Mutational analysis of a minibinder against a phage gp6-like connector protein

The target is the phage gp6-like head-tail connector protein from Bacillaceae.

Target sequence: MLEKLKNYLRVTWDDENEDLDQILKRGKDYLNEIAGVELDFEKDSLAIQLLLDFGRYVYNNSFELFEANFESQLLRLSLREGLKEHAENE

Starting sequence of the 69-residue minibinder: SEAEEEAERNANPEFMAKFDALLARVVASGEKEPSDAALDELTRLLKAGVPGIPVSKARMFFKRLREAQ

Backbone model:
Amino acid sequence: MLEKLKNYLRVTWDDENEDLDQILKRGKDYLNEIAGVELDFEKDSLAIQLLLDFGRYVYNNSFELFEANFESQLLRLSLREGLKEHAENE
Amino acid sequence: SEAEEEAERNANPEFMAKFDALLARVVASGEKEPSDAALDELTRLLKAGVPGIPVSKARMFFKRLREAQ
């Protein structure tokens, strides 16, 4: 994920790697809470894209805008996981 | 919860009826992973039906299906 985020941000230097890793950890925790499960950030394309956009917004000091700008995608993530949970319990 | 009760008070009944109907149809299909088209439509209907719903609360709407079934 770190290299994917660096490519998305067009960051070619290594001086911020630890800070970017902390942003990714924060983003994973946030998205897992919305989904209600631990997401697969290597194979789940919706989860990966939301994590990259989370990272971009935090990196640019714009996190307060993230939920509003990605509301539909975050709702879609939550609905998808809720439907999976319902199918497993029924 | 207070957030759930407020969201339902502010809900648009026409959009929520369409949401419930589509949700029931998706569940009845037996698919574990709904299609992208179904998810997009459910998302649009929920957002239109309950404007300003916190994203963390979207799952509470599956309660409607359990209570109806």
């Amino acid at each position: 994920m770190l290299e994917k985020l660096k490519n998305y941000l067009r960051v070619t230097w290594d001086d911020e790697n630890e800070d970017l890793d902390q942003i990714l950890k924060r983003g994973k925790d946030y998205l897992n809470e919305i989904a209600g499960v631990e997401l697969d950030f290597e194979k789940d394309s919706l989860a990966i894209q939301l994590l990259l956009d989370f990272g971009r917004y935090v990196y640019n000091n714009s996190f307060e805008l993230f939920e509003a700008n990605f509301e539909s995608q975050l709702l879609r993530l939550s609905l998808r996981e809720g439907l999976k949970e319902h199918a497993e319990n029924e | 919860s207070e957030a759930e009760e407020e969201a339902e008070r502010n809900a648009n009944p026409e959009f929520m009826a369409k949401f419930d109907a589509l949700l029931a149809r998706v569940v009845a299909s037996g698919e574990k992973e709904p299609s992208d088209a179904a998810l997009d439509e459910l998302t649009r209907l929920l957002k239109a039906g309950v404007p300003g719903i916190p994203v963390s609360k979207a799952r509470m709407f599956f309660k409607r299906l359990r209570e109806a079934q």

All structures and outcomes below are computed predictions, and experiments might show different effects.

The first mutant, L39Y, ranks worse than the starting design. In binder helix 3, Leu39 lies against target Arg76, Leu79 and Arg80. With tyrosine the binder cannot be placed reliably, which suggests that the site does not accommodate a larger, partly polar ring.

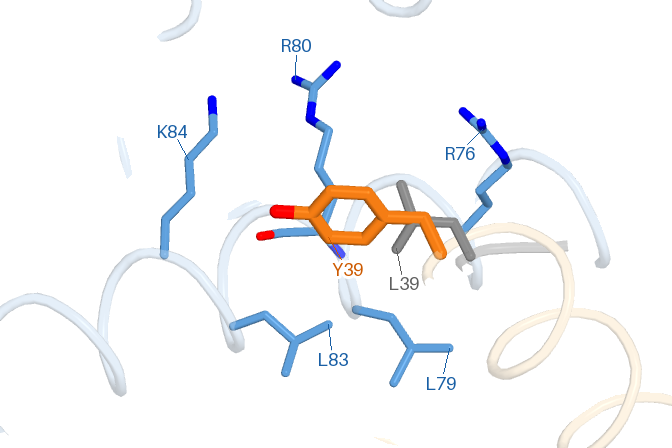
L39Y laid onto the earlier pose, with the old side chain gray, the new one orange, and target Arg76, Leu79, Arg80, Leu83 and Lys84 blue. These views use one predicted model apiece and draw its polar contacts as dashes; only those that persist from model to model count as bonds in the text.

With P54L, predicted affinity increases, and this mutant becomes the best design so far. Pro54, in binder helix 4, has no stable target contact, whereas leucine reaches target Ile34, Glu71, Leu74 and Leu75, probably burying nonpolar surface. The binder also shifts: its Lys57 meets target Leu75 and its Phe61 meets target Ser78 and Leu79, while its Val55 and Arg59 lose contacts.

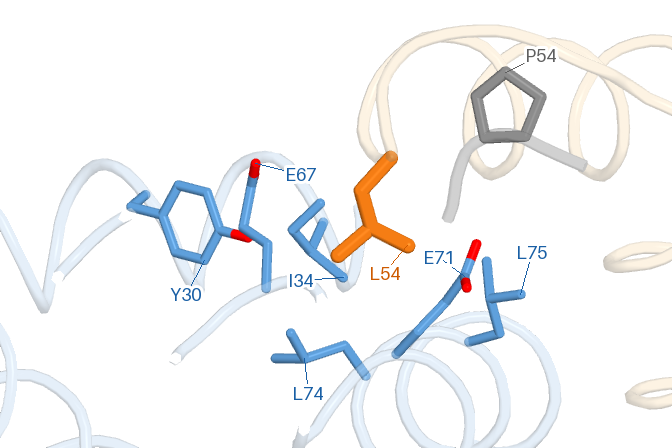
P54L with target Tyr30, Ile34, Glu67, Glu71, Leu74 and Leu75.

R59E is predicted to be deleterious and is dropped. In the shifted pose, Arg59 of binder helix 4 forms a salt bridge with target Glu33. Glutamate carries the same charge as that partner and finds no lasting contact. Nearby binder Lys57 and Phe61 also lose packing.

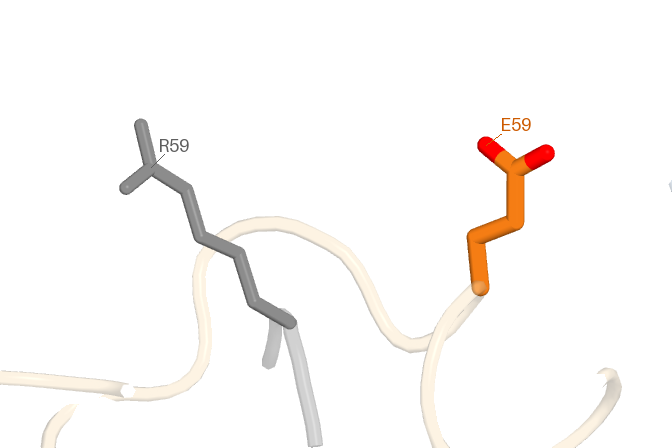
R59E, with the old binder laid onto the new pose and no target residue close enough to draw.

L39Q ranks far worse than the best design so far. Binder Leu39 rests on target Arg76 and Leu79, but the glutamine mutant yields no dependable model of the complex. A polar amide is probably a poor substitute in this nonpolar contact.

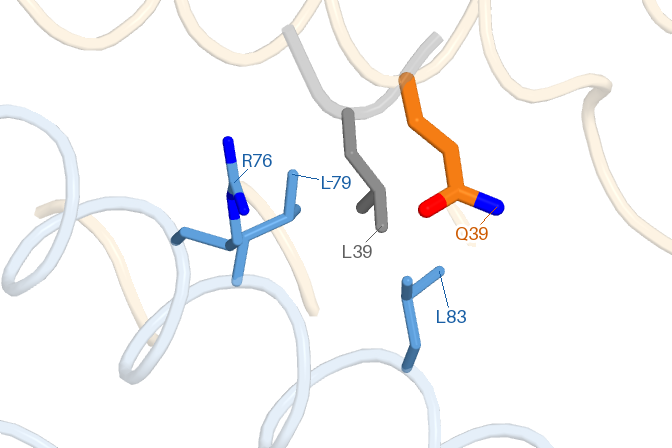
L39Q with target Arg76, Leu79 and Leu83.

K32E+L54Y+F62R is superior by the score, and all three mutations are carried forward. In a binder loop, Lys32 lies against target Ala87, while Glu32 only grazes target Lys84 and Ala87. Binder Tyr54 keeps the packing on target Ile34, Leu74 and Leu75, and adds a hydrogen bond to target Ser78 and a backbone hydrogen bond with target Glu71. In helix 4, F62R trades packing on target Ala35, Ser78 and Gly82 for a salt bridge with target Glu85. The gain cannot be assigned to any one mutation.

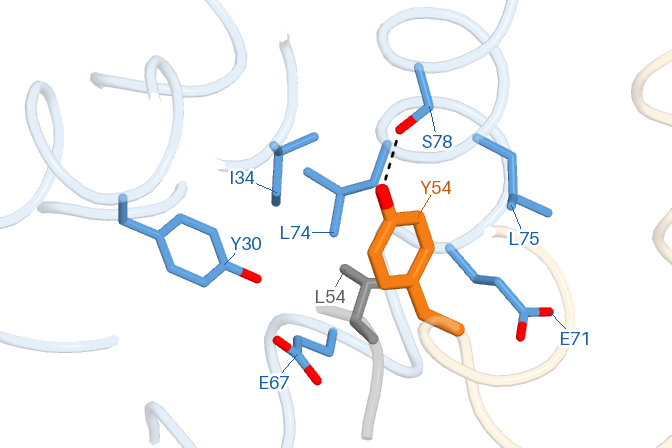
L54Y with target Tyr30, Ile34, Glu67, Glu71, Leu74, Leu75 and Ser78.

T43I+A58I is predicted to be beneficial and becomes the best design so far. In binder helix 3, Thr43 touches target Ser72, whereas Ile43 packs against target Leu75 and Arg76. In helix 4, Ala58 hardly reaches target Leu75, while Ile58 engages both it and target Ser78. Binder Tyr54 meanwhile leaves target Leu75 and gains hydrogen bonds to target Tyr30 and Glu67. The larger nonpolar side chains plausibly fill space around target Leu75, though their separate contributions are unknown.

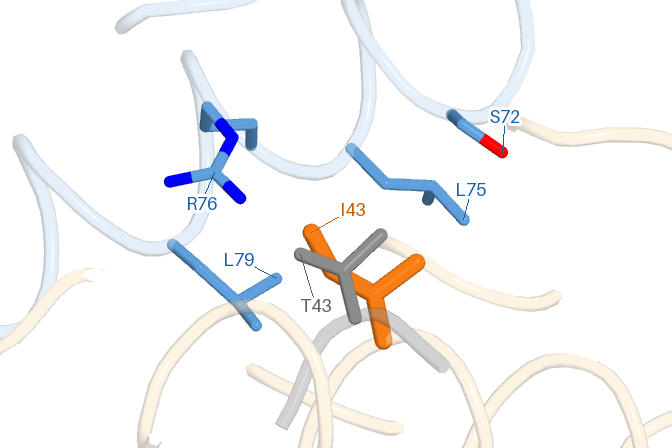
T43I with target Ser72, Leu75, Arg76 and Leu79.

D20E is predicted to be neutral and is not kept. Neither acid makes a persistent target contact from this position in binder helix 2.

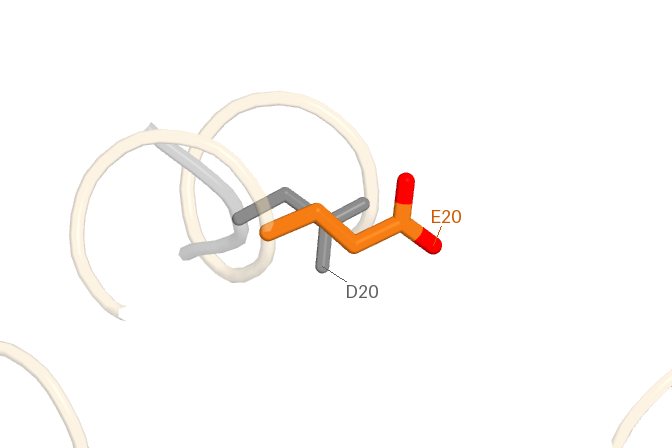
D20E, with no target residue near enough to draw.

Predicted affinity decreases sharply with L23R. Leu23, in binder helix 2, only brushes target Leu83, yet the arginine mutant has no reliable placement. So light a contact does not explain the loss; the charge may instead disturb the binder's own packing.

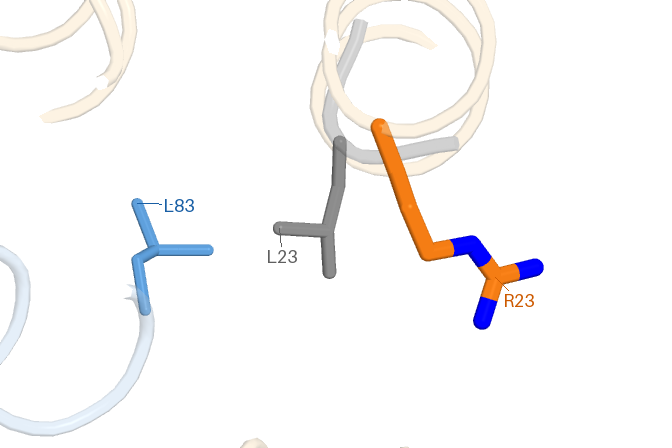
L23R laid onto the earlier pose, with target Leu83.

V27A ranks about level with the best design so far, and valine stays. Val27 of binder helix 2 packs against target His86, which alanine scarcely reaches, so this contact appears to contribute little.

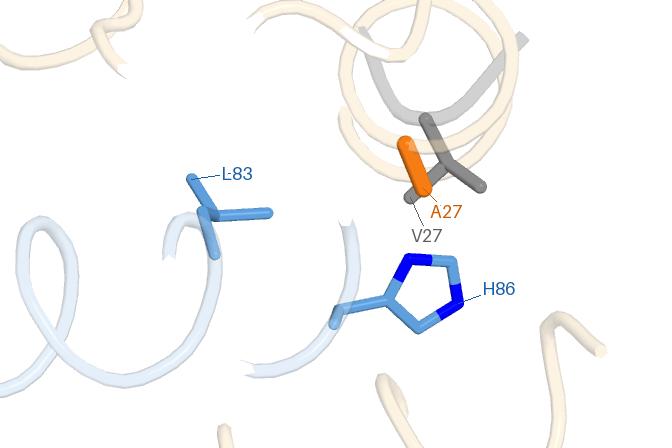
V27A with target Leu83 and His86.

G30Q+D40W is inferior by the score. In the binder loop, G30Q exchanges a marginal contact with target Ala87 for one with target Glu90. In helix 3, D40W replaces a salt bridge to target Arg76 with packing on target Ser72 and Arg76, and binder Leu39 loses touch with that arginine. The lost charge pair is the likelier cause, although the mutations are not separated here.

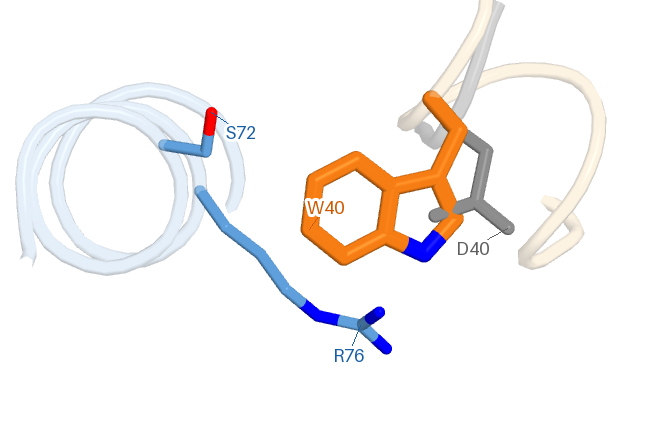
D40W with target Ser72 and Arg76.

D40Y ranks worse than the best design so far. Tyrosine makes no steady target contact, and target Arg76 again loses both its salt bridge to binder Asp40 and its packing with binder Leu39. This single mutation supports the inference that an acid suits the position better than an aromatic ring.

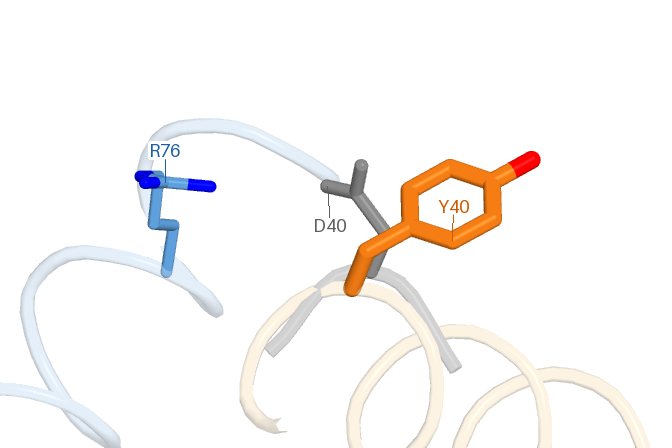
D40Y with target Arg76.

I43S+R62F is predicted to be strongly deleterious. Binder Ser43 hydrogen-bonds to target Glu71 in place of isoleucine's packing on target Leu75 and Arg76. Binder Arg62, by now hydrogen-bonded to the backbone of target Ile34, gives way to a phenylalanine lying on target Leu79, Gly82, Leu83 and His86. The binder moves, gaining contacts through helix 2 and the following loop, but its Asp40 and Lys47 lose their bonds to target Arg76 and Ser72, respectively. Either mutation, or both, could be responsible.

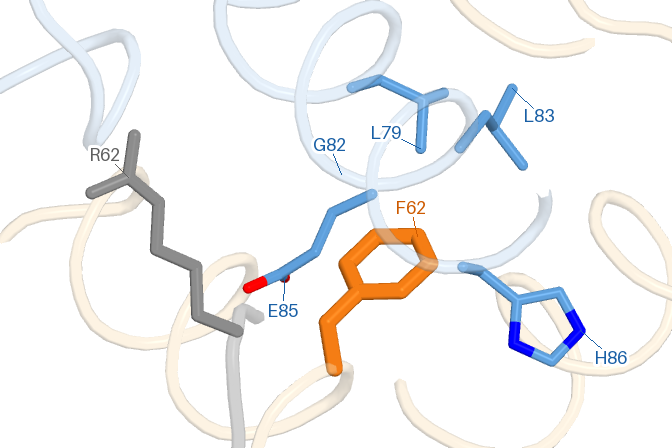
R62F, with the old binder laid onto the new pose, beside target Leu79, Gly82, Leu83, Glu85 and His86.

For L39D, predicted affinity decreases greatly. Aspartate still touches target Leu79 but gives up leucine's contact with target Arg76, whose salt bridge to binder Asp36 also disappears. Binder Lys57 and Phe61 lose packing, and new polar contacts from binder Arg62 do not compensate. Together with the tyrosine and glutamine mutants, this points to a need for a moderately sized nonpolar side chain.

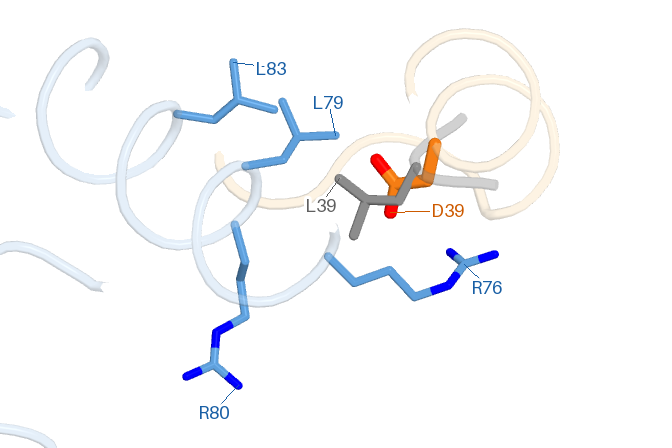
L39D with target Arg76, Leu79, Arg80 and Leu83.

E32R leaves predicted affinity essentially unchanged and is not adopted. Glu32 in the binder loop sits near the like-charged target Glu88, whereas arginine packs against it and forms a salt bridge. The pairing may count for little because charges at the edge of an interface are screened by water.

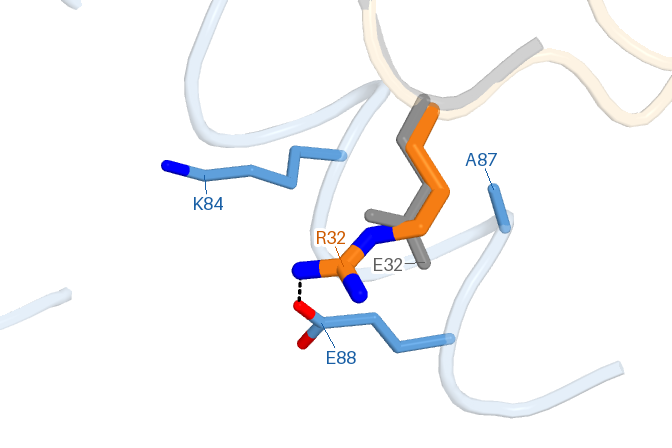
E32R with target Lys84, Ala87 and Glu88.

L46E+K57H+F61Y is far inferior by the score. Beforehand, Leu46 of binder helix 3 lightly touches target Leu75 and Leu79, binder Lys57 lies along target Leu75 and pairs with target Glu71, and binder Phe61 covers target Leu79, Gly82 and Leu83. The mutant cannot be positioned with confidence. Added polarity beside the target leucines and loss of the lysine's charge are both plausible causes, but no mutation is isolated.

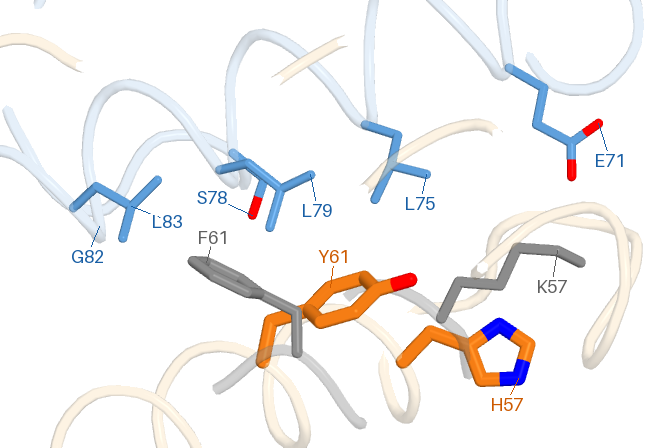
F61Y and K57H with target Glu71, Leu75, Ser78, Leu79, Gly82 and Leu83.

The reversion Y54L ranks better and becomes the best design so far. Binder Tyr54 hydrogen-bonds to target Tyr30 and Glu67 and packs against target Ile34, Glu67, Glu71 and Leu74. Leucine forgoes the hydrogen bonds, keeps target Glu67 and Leu74, and regains target Leu75, while binder Ile58 and Phe61 lose some packing. An aliphatic side chain seems to fit this patch better, so the earlier gain with K32E+L54Y+F62R may have come despite the tyrosine.

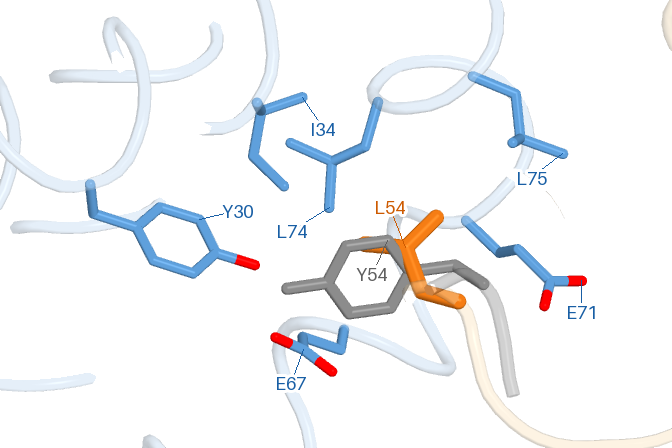
Y54L with target Tyr30, Ile34, Glu67, Glu71, Leu74 and Leu75.

In this background, E32R is predicted to be neutral, and glutamate stays. Arginine removes the like-charge pairing with target Glu88 but only skims target Lys84, Ala87 and Glu88, consistent with a minor role for this loop position.

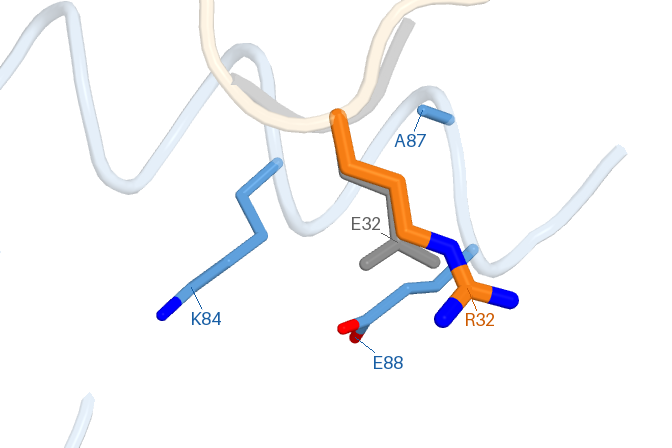
E32R beside target Lys84, Ala87 and Glu88.

The best design overall carries K32E+T43I+P54L+A58I+F62R. It ranks far better than the starting design, and its interface is predicted with confidence.

Final sequence: SEAEEEAERNANPEFMAKFDALLARVVASGEEEPSDAALDELIRLLKAGVPGILVSKIRMFRKRLREAQ

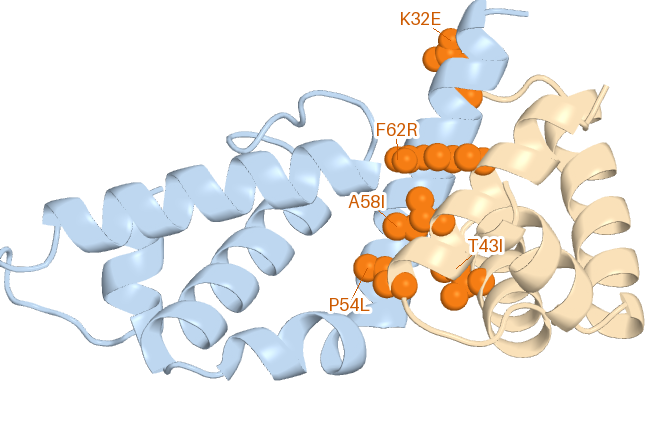
The final complex, with the target pale blue, the binder pale orange, and side chains that differ from the start as orange spheres.

The predictions favor a binder whose helices 3 and 4 cover the nonpolar helical surface around target Leu74, Leu75 and Leu79. The clearest preferences are for leucine at binder positions 39 and 54. Isoleucines at 43 and 58 are favored as a pair, and binder Phe61 extends the packing to target Gly82. Complementary charges border this surface: binder Asp36 and Asp40 pair with target Arg76, and binder Lys57 with target Glu71. Binder Lys47 hydrogen-bonds to target Ser72, and binder Arg62 to the backbone of target Glu33 and Ile34, although of these polar binder residues only Asp40 is tested alone.

The predictions disfavor polar, charged or bulky replacements for binder Leu39, aromatic rings at 40, arginine at 23 and glutamate at 59, as well as the combinations I43S+R62F and L46E+K57H+F61Y. Binder positions 20, 27 and 32 tolerate the single mutations tried. Overall, they favor well-fitted aliphatic packing and an intact charge pairing with target Arg76 over extra hydrogen bonds or salt bridges at the rim.